The target is TsaE from Actinomycetota, a protein of tRNA threonylcarbamoyladenosine biosynthesis. Its site combines a stretch of β-sheet with nearby loops bearing acidic, aromatic and aliphatic side chains.

Target sequence: MNMLHTTLTAMSLDDTARIARVIAAELRPRDVLLLTGDLGAGKTTFTKALCTALGVTDAVTSPTFTLVHEYVGGRLTVVHSDLYRLERTGELDDLGLDDARRRGAVLVVEWGDLVLDAFDDALVIAFAHAGGDTRSITVSWRGSGWEARFVRLSDRLQAGDGS

The binder is an antibody Fv, starting from: VH: QVQLVQSGAEVKKPGASVKVSCKASGYTFFYYYINWMRQAPGQGLEWMGWIYPFNGLTKYADKFQGRVTFTLDTSISTAYMELSRLRSDDTAVYYCARSRPSRPLFRYWGQGTLVTVSS VL: DVVMTQSPLSLPVTLGQPASISCRSSQSVLYKDEMIFLHWYLQKPGQSPQLLIYKASNRASGVPDRFSGSGSGTDFTLKISRVEAEDVGVYYCMQGLQTPYTFGQGTKLEIK

Predicted complex (target, then binder):
Amino acid sequence: MNMLHTTLTAMSLDDTARIARVIAAELRPRDVLLLTGDLGAGKTTFTKALCTALGVTDAVTSPTFTLVHEYVGGRLTVVHSDLYRLERTGELDDLGLDDARRRGAVLVVEWGDLVLDAFDDALVIAFAHAGGDTRSITVSWRGSGWEARFVRLSDRLQAGDGS
Amino acid sequence: QVQLVQSGAEVKKPGASVKVSCKASGYTFFYYYINWMRQAPGQGLEWMGWIYPFNGLTKYADKFQGRVTFTLDTSISTAYMELSRLRSDDTAVYYCARSRPSRPLFRYWGQGTLVTVSS
Amino acid sequence: DVVMTQSPLSLPVTLGQPASISCRSSQSVLYKDEMIFLHWYLQKPGQSPQLLIYKASNRASGVPDRFSGSGSGTDFTLKISRVEAEDVGVYYCMQGLQTPYTFGQGTKLEIK
């Protein structure tokens, strides 16, 4: 099955930040992160921590209203999109995400479950509430670009749990 | 085309359990929630919860917590709902419906499964 | 839990006349001050529910333009400009903002 995954429990914002740092270390230009899962379950918090780990100093806010933000100045340029307004996949092309990716940006796409079929090579990260401040974070991948990297990423994500 | 096909009607006695299946086709099963609703005769719709084939996580409405279990057989793109310790007021039509995790609306529904609980 | 209250619960209408159904939520169903997680379904006799209107005002594919939805915050309305025989059934509003997702009690539309 092409759907190997690693599920982690984040007991706090610090745990979410640790997970983001581990993922950030494995990112390359043109990578795509599709963030999915429950409303309010930590997608923007994760994105803030990821950008911090990459050295972005700009204020990271949800682009829900404006649809797309670009952050420069870190190790990688990040294009951050929230697709909650997306009604059809044709509207995705109008956002310029493919062009930004070809220029070397990493795409971080909130509500990425709306466009799973448009990105055949991505890291897929699902967020769910698990009671109180606790979150369940599942990391998986699709496409050949992550096949080898995901094994290393999964090992490093789990090592933080005291293995 | 997206299709959800449910198992046939069931008659059960109080105290028994029932397991309803929902076979999905026409889309990538892993990426969408399967939600379960029920509708007692002459009554409105009631959401019971969802299961996410991507990771196996479930969410149950508090009313059903402890009596309902959602499971999957991903090899045949099928979700199951099991309701235990049945009571006469569990008599209802049970529906499955697909939703995106980030957009909880139900465009595609199964045909419904009548479960009758009588002594 | 977000309580969804529909009015009226029974709606007899003469063919060709307008119909209006109200739905009130016990708290806002607005996400990030913009997206409304309020949806309408029609359940025709003997059928599964079908999506009619999503995000308060958007018609689902194949839904005739005589159906329209409006509202904001906690107060929403479904209108049928000219009722036809095929419109008979039970109409439900639903909020999808937070679990448990909740439906109104239903409005049964009948032809007089």

Every statement about binding rests on a prediction of the interface, so structures and outcomes alike are computed rather than measured. Binder residues carry H: or L: for the heavy or light chain, each numbered sequentially, and target residues have no prefix.

In the starting model, CDR-H2 lies against the sheet around A126 and T138. CDR-H3 meets W111, D113 and L114, while CDR-L1 covers L39 and Y84.

## Step 1: H:L57N/L:L97I

The binder is changed by H:L57N/L:L97I, and predicted binding is impaired. Beforehand, H:L57 grazes A128 and S136, and L:L97 grazes L39. The variant cannot be placed reliably, and such light contacts do not explain the loss. The start remains the working design.

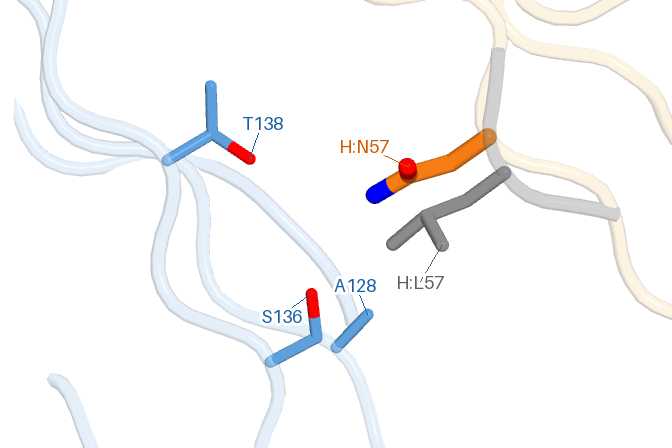
H:L57N is shown near A128, S136 and T138, with the old side chain gray, the new one orange and target residues blue. Only one of the repeated predictions is pictured each time, with dashes for its possible hydrogen bonds; a bond that most other predictions lack is treated as absent in the text.

## Step 2: H:W50H/H:S102Y

H:W50H/H:S102Y leaves the modelled hold on the target much looser. In the working design, H:W50 brushes D38, while H:S102 rests against W111 and hydrogen-bonds to D113 through both backbone and side chain. Tyrosine may be too bulky for this spot, but the variant's pose is uncertain and either change could be responsible. Neither is kept.

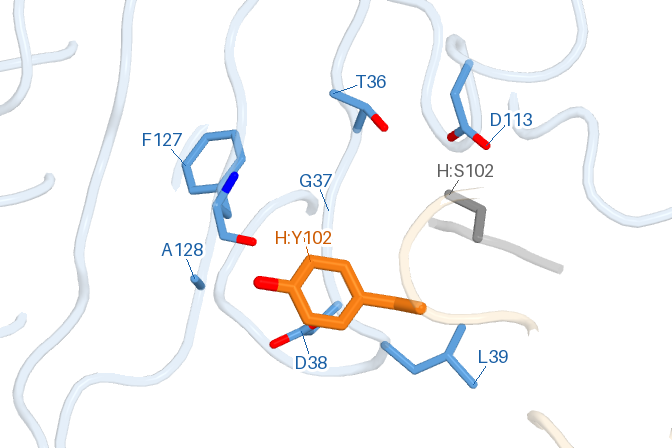
H:S102Y is laid onto the working design's pose, near G37, D38, L39 and D113.

## Step 3: H:S102N/H:R103Y

The prediction for H:S102N/H:R103Y is a large setback. The pair replaces both the serine that bonds to D113 and an arginine that bonds to the backbone of Y84 and L86 while lying against L114. No dependable pose emerges. Tyrosine plausibly cannot replace arginine's several hydrogen-bond donors, though its effect is not separated from the asparagine's. Both changes are dropped.

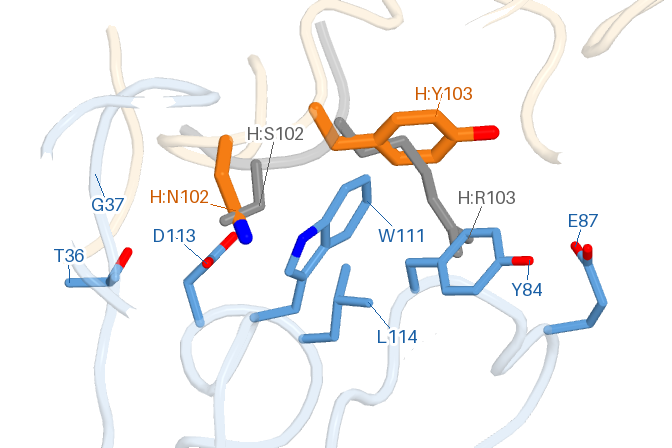
H:S102N/H:R103Y is overlaid on the working design's pose, among Y84, W111, D113 and L114.

## Step 4: H:F54L

The modelled interface after H:F54L is plausibly more stable. Phenylalanine at this CDR-H2 position covers M3, V124, A126, T138 and S140, whereas leucine only skims the last three and the target's H5. Elsewhere, H:Y31 gains contact with V124, H:Y52 with A126 and H:R100 with D113. The smaller nonpolar side chain may let the surrounding loops settle closer. H:F54L enters the working design.

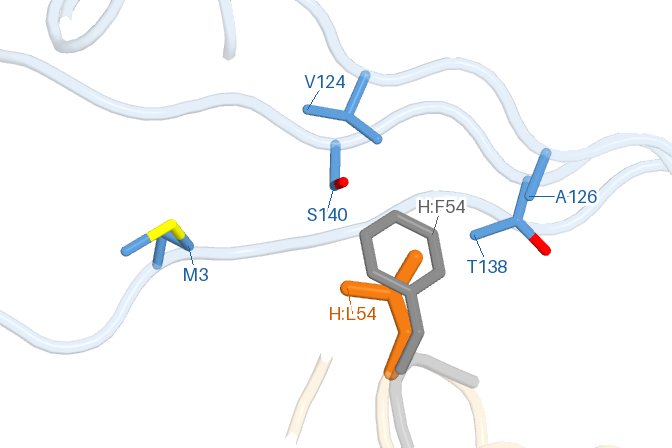
H:F54L is shown with M3, V124, A126, T138 and S140.

## Step 5: H:L54Y

In this model, H:L54Y appears to leave the binder far worse at binding the target. Leucine's light contact with the sheet gives way to a complex with no well-defined arrangement. A ring with an added hydroxyl may crowd the surface around T138, consistent with leucine's advantage over phenylalanine. Leucine stays.

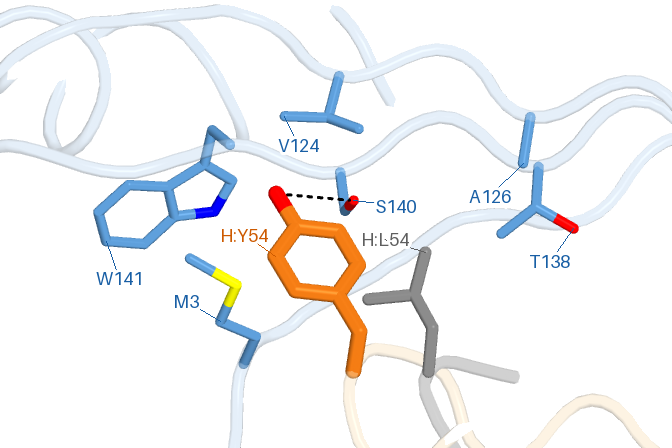
H:L54Y is shown near V124, A126, T138 and S140.

## Step 6: H:R100N

The binder is changed by H:R100N, and predicted binding is enhanced. Arginine in this CDR-H3 position bonds to the D113 backbone and lies against D113 and L114. Asparagine keeps the backbone bond and the L114 contact and adds a hydrogen bond to the D113 side chain, so a short amide seems better placed here than a long cation. H:Y31 also gains a bond to the W141 backbone and H:Y32 meets L116, while H:R103 loses its bond to the Y84 backbone. The change is carried forward.

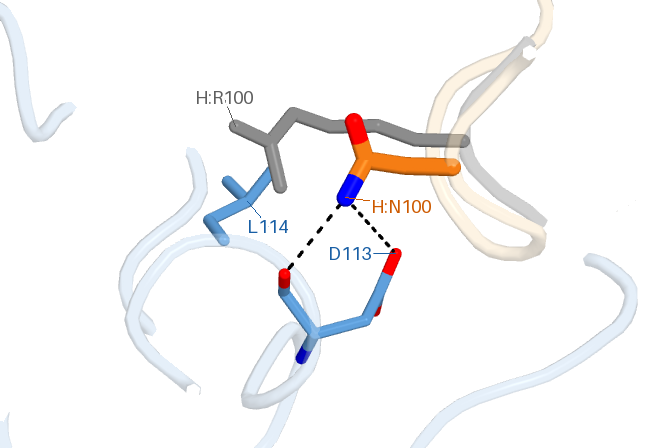
H:R100N is shown beside D113 and L114.

## Step 7: H:L54N

H:L54N leaves the predicted hold far looser than that of the working design. Leucine by now sits against T138 and bonds through its backbone to the target's H5. Asparagine only brushes these residues, A126 and S140. Since the two side chains are similar in size, the loss probably reflects polarity. New contacts from H:F30 to H5 and S140, and from L:F37 to Y84, do not compensate, and leucine is retained.

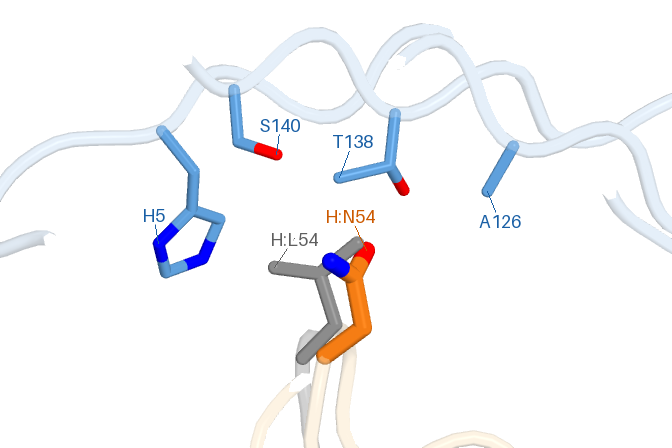
H:L54N is shown with target residues H5, A126, T138 and S140.

## Step 8: L:E34M/L:N58H

L:E34M/L:N58H amounts to a roughly neutral change in predicted binding. In CDR-L1, methionine gives up the glutamate's salt bridge to R85, keeps contact with F65 and adds T64. In CDR-L2, histidine lies against E87 and hydrogen-bonds to it, where asparagine hardly reaches it. Gain and loss may cancel, or both may matter little. The pair is not adopted.

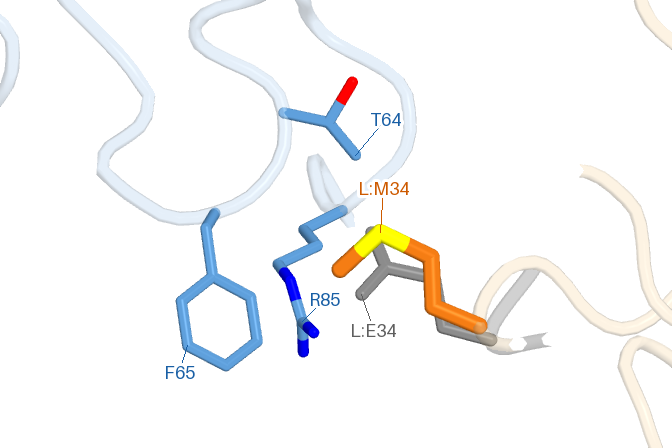
L:E34M is shown near T64, F65 and R85.

## Step 9: H:L54F/H:S102D

After H:L54F/H:S102D, the computed interface is plausibly much less stable. Phenylalanine undoes step 4, displacing leucine from T138. Aspartate replaces a serine that touches W111 and bonds to D113 and the G37 backbone. A carboxylate beside D113 could be repelled, but the variant has no trustworthy pose and each change's share is unknown. The working design stands.

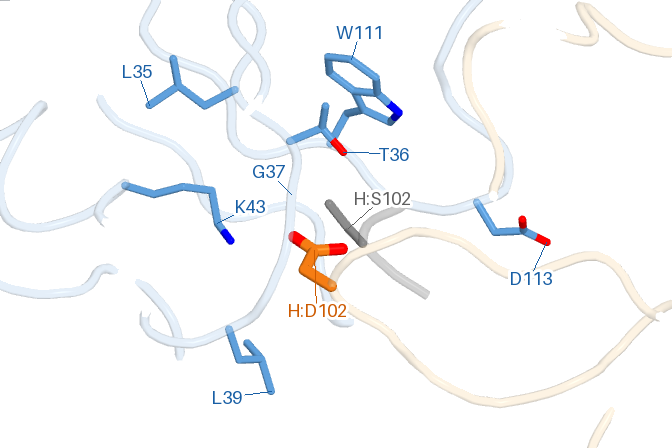
H:S102D is shown among G37, K43, W111 and D113.

## Step 10: L:K32G

In this model, L:K32G appears to leave binding about the same. Although this CDR-L1 lysine pairs with D82 in the starting complex, it only grazes S62 in the working design, which may explain why it is dispensable. Glycine makes no lasting contact. Meanwhile, L:M35 meets W111, and H:Y31 trades its W141 backbone bond for contact with R142. The lysine is kept.

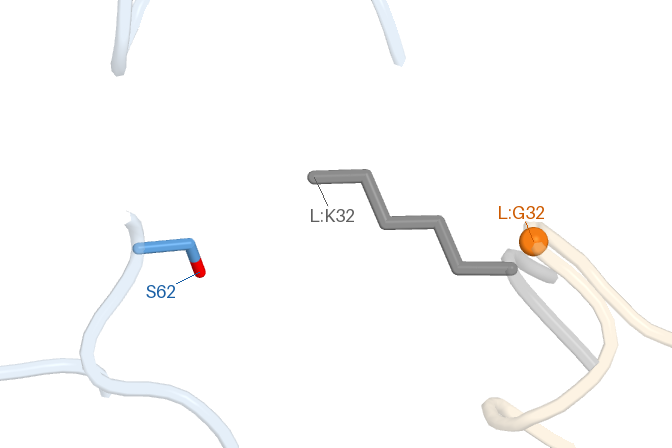
L:K32G is shown beside S62.

## Step 11: H:Y52F/L:F37M

The binder is changed by H:Y52F/L:F37M, and enhanced binding is predicted. H:F52 lies against A126 as the tyrosine does, without the hydroxyl. The flexible L:M37 keeps the phenylalanine's contact with L39 but releases W111.

The pose shifts. H:Y32 now meets W111 and bonds to the G112 backbone, H:Y31 exchanges its W141 bond for contact with R142, and H:N100 lets go of L114 and the D113 backbone. The benefit may come from this reseating and cannot be assigned to either change alone. Both join the working design.

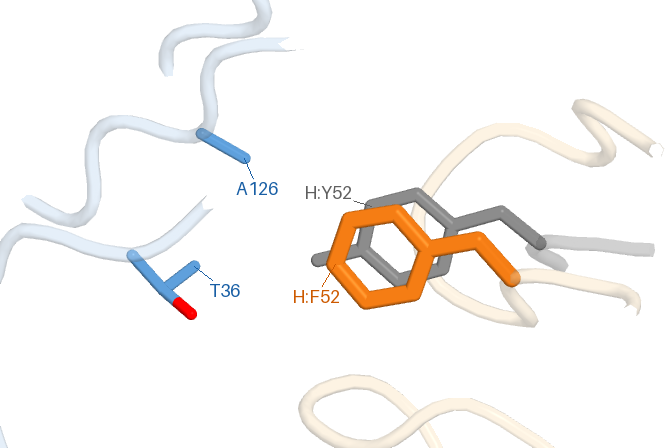
H:Y52F is shown with T36 and A126.

## Step 12: H:N55Y/H:R98Q

H:N55Y/H:R98Q leaves the expected hold on the target much looser. In the working design, H:N55 rests on T138 and hydrogen-bonds to it, while H:R98 forms a salt bridge with D113 and bonds to its backbone. Tyrosine adds bulk at the sheet and glutamine removes the charge. Either could be costly, but the variant cannot be positioned with confidence. Both are set aside.

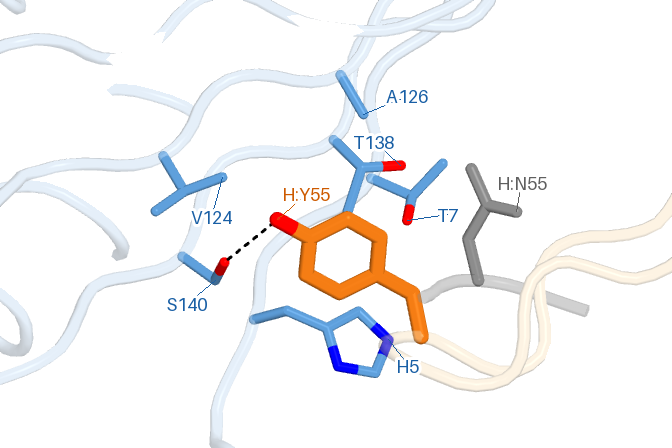
H:N55Y is shown near T7, A126, T138 and S140.

## Step 13: H:N100R/L:Y54A

For H:N100R/L:Y54A, the computed result is a large setback. H:N100 touches Y84 and bonds to the W111 backbone, whereas arginine returns to D113 and L114. Alanine removes the hydrogen bond from framework residue L:Y54 to E87 and makes no stable contact.

The binder moves, bringing H:P101 to D113 and H:S102 to W111 and D113. H:Y32 loses W111 and G112, and H:R98 loses its bond to the D113 backbone. This resembles a reversal of the shift in step 11, though neither change is isolated. The working design is unchanged.

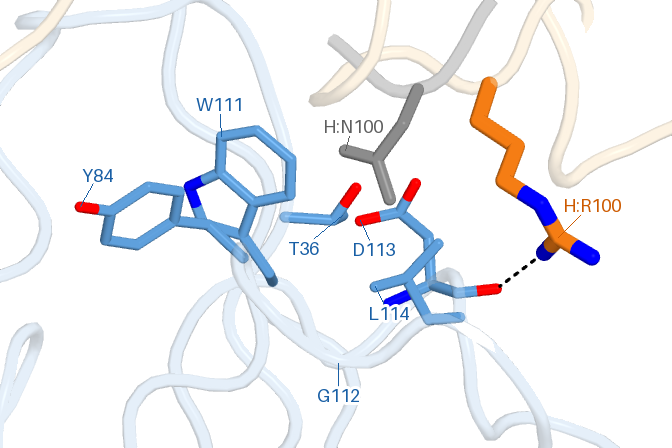
H:N100R is shown among Y84, W111, G112, D113 and L114.

## Step 14: H:L54H

The predicted interface after H:L54H is plausibly far less stable. Histidine keeps leucine's contact with T138 and adds a hydrogen bond to S140. However, H:Y31 loses R142, H:Y32 loses W111, and the salt bridge from H:R98 to D113 disappears. The polar ring may gain its local bond at the expense of the other loops' fit. Leucine stays.

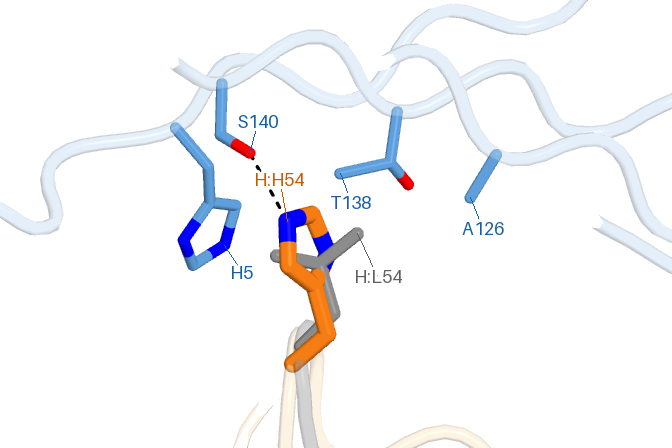
H:L54H is shown with target residues H5, A126, T138 and S140.

## The resulting design

The best design of the series comes from step 11 and carries H:Y52F/H:F54L/H:R100N/L:F37M. Its interface is modelled with confidence, and its predicted binding is far better than that of the start.

Final sequence: VH: QVQLVQSGAEVKKPGASVKVSCKASGYTFFYYYINWMRQAPGQGLEWMGWIFPLNGLTKYADKFQGRVTFTLDTSISTAYMELSRLRSDDTAVYYCARSNPSRPLFRYWGQGTLVTVSS VL: DVVMTQSPLSLPVTLGQPASISCRSSQSVLYKDEMIMLHWYLQKPGQSPQLLIYKASNRASGVPDRFSGSGSGTDFTLKISRVEAEDVGVYYCMQGLQTPYTFGQGTKLEIK

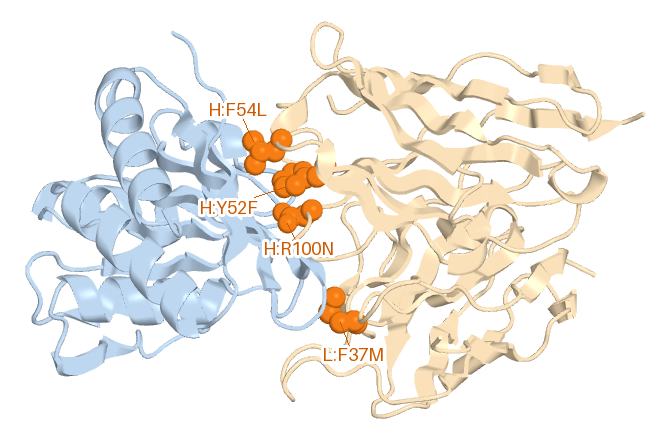
The whole final complex is shown with the target pale blue, the binder pale orange and the side chains that differ from the start as orange spheres.

## What the predictions favor

At the sheet, the predictions favor a medium-sized aliphatic side chain against T138: H:L54 outperforms phenylalanine and, by a wide margin, tyrosine, asparagine and histidine. Beside it, the best model places the ring of H:F52 on A126 and the amide of H:N55 on T138.

Around W111 and D113, the favored arrangement combines aromatics, short polar residues and well-placed positive charges. H:Y31 and H:Y32 cover W111 and L116, H:N100 is preferred to arginine, and the small H:S102 bonds to the G37 backbone. H:R98, H:R103 and H:R107 form the salt bridges to D113, D82 and E87. On the light chain, L:Y31 and L:M37 cover L39, and L:Y54 bonds to E87, while the changes tried at L:K32, L:E34 and L:N58 make little predicted difference.

The clearest things to avoid are rings or polar groups in place of H:L54. With less certainty, because the evidence comes from paired changes, the predictions also disfavor larger or acidic replacements for H:S102, extra bulk at H:N55, and loss of H:R98, H:R103 or L:Y54. They favor side chains that let the whole interface seat well, even when those side chains make fewer contacts of their own.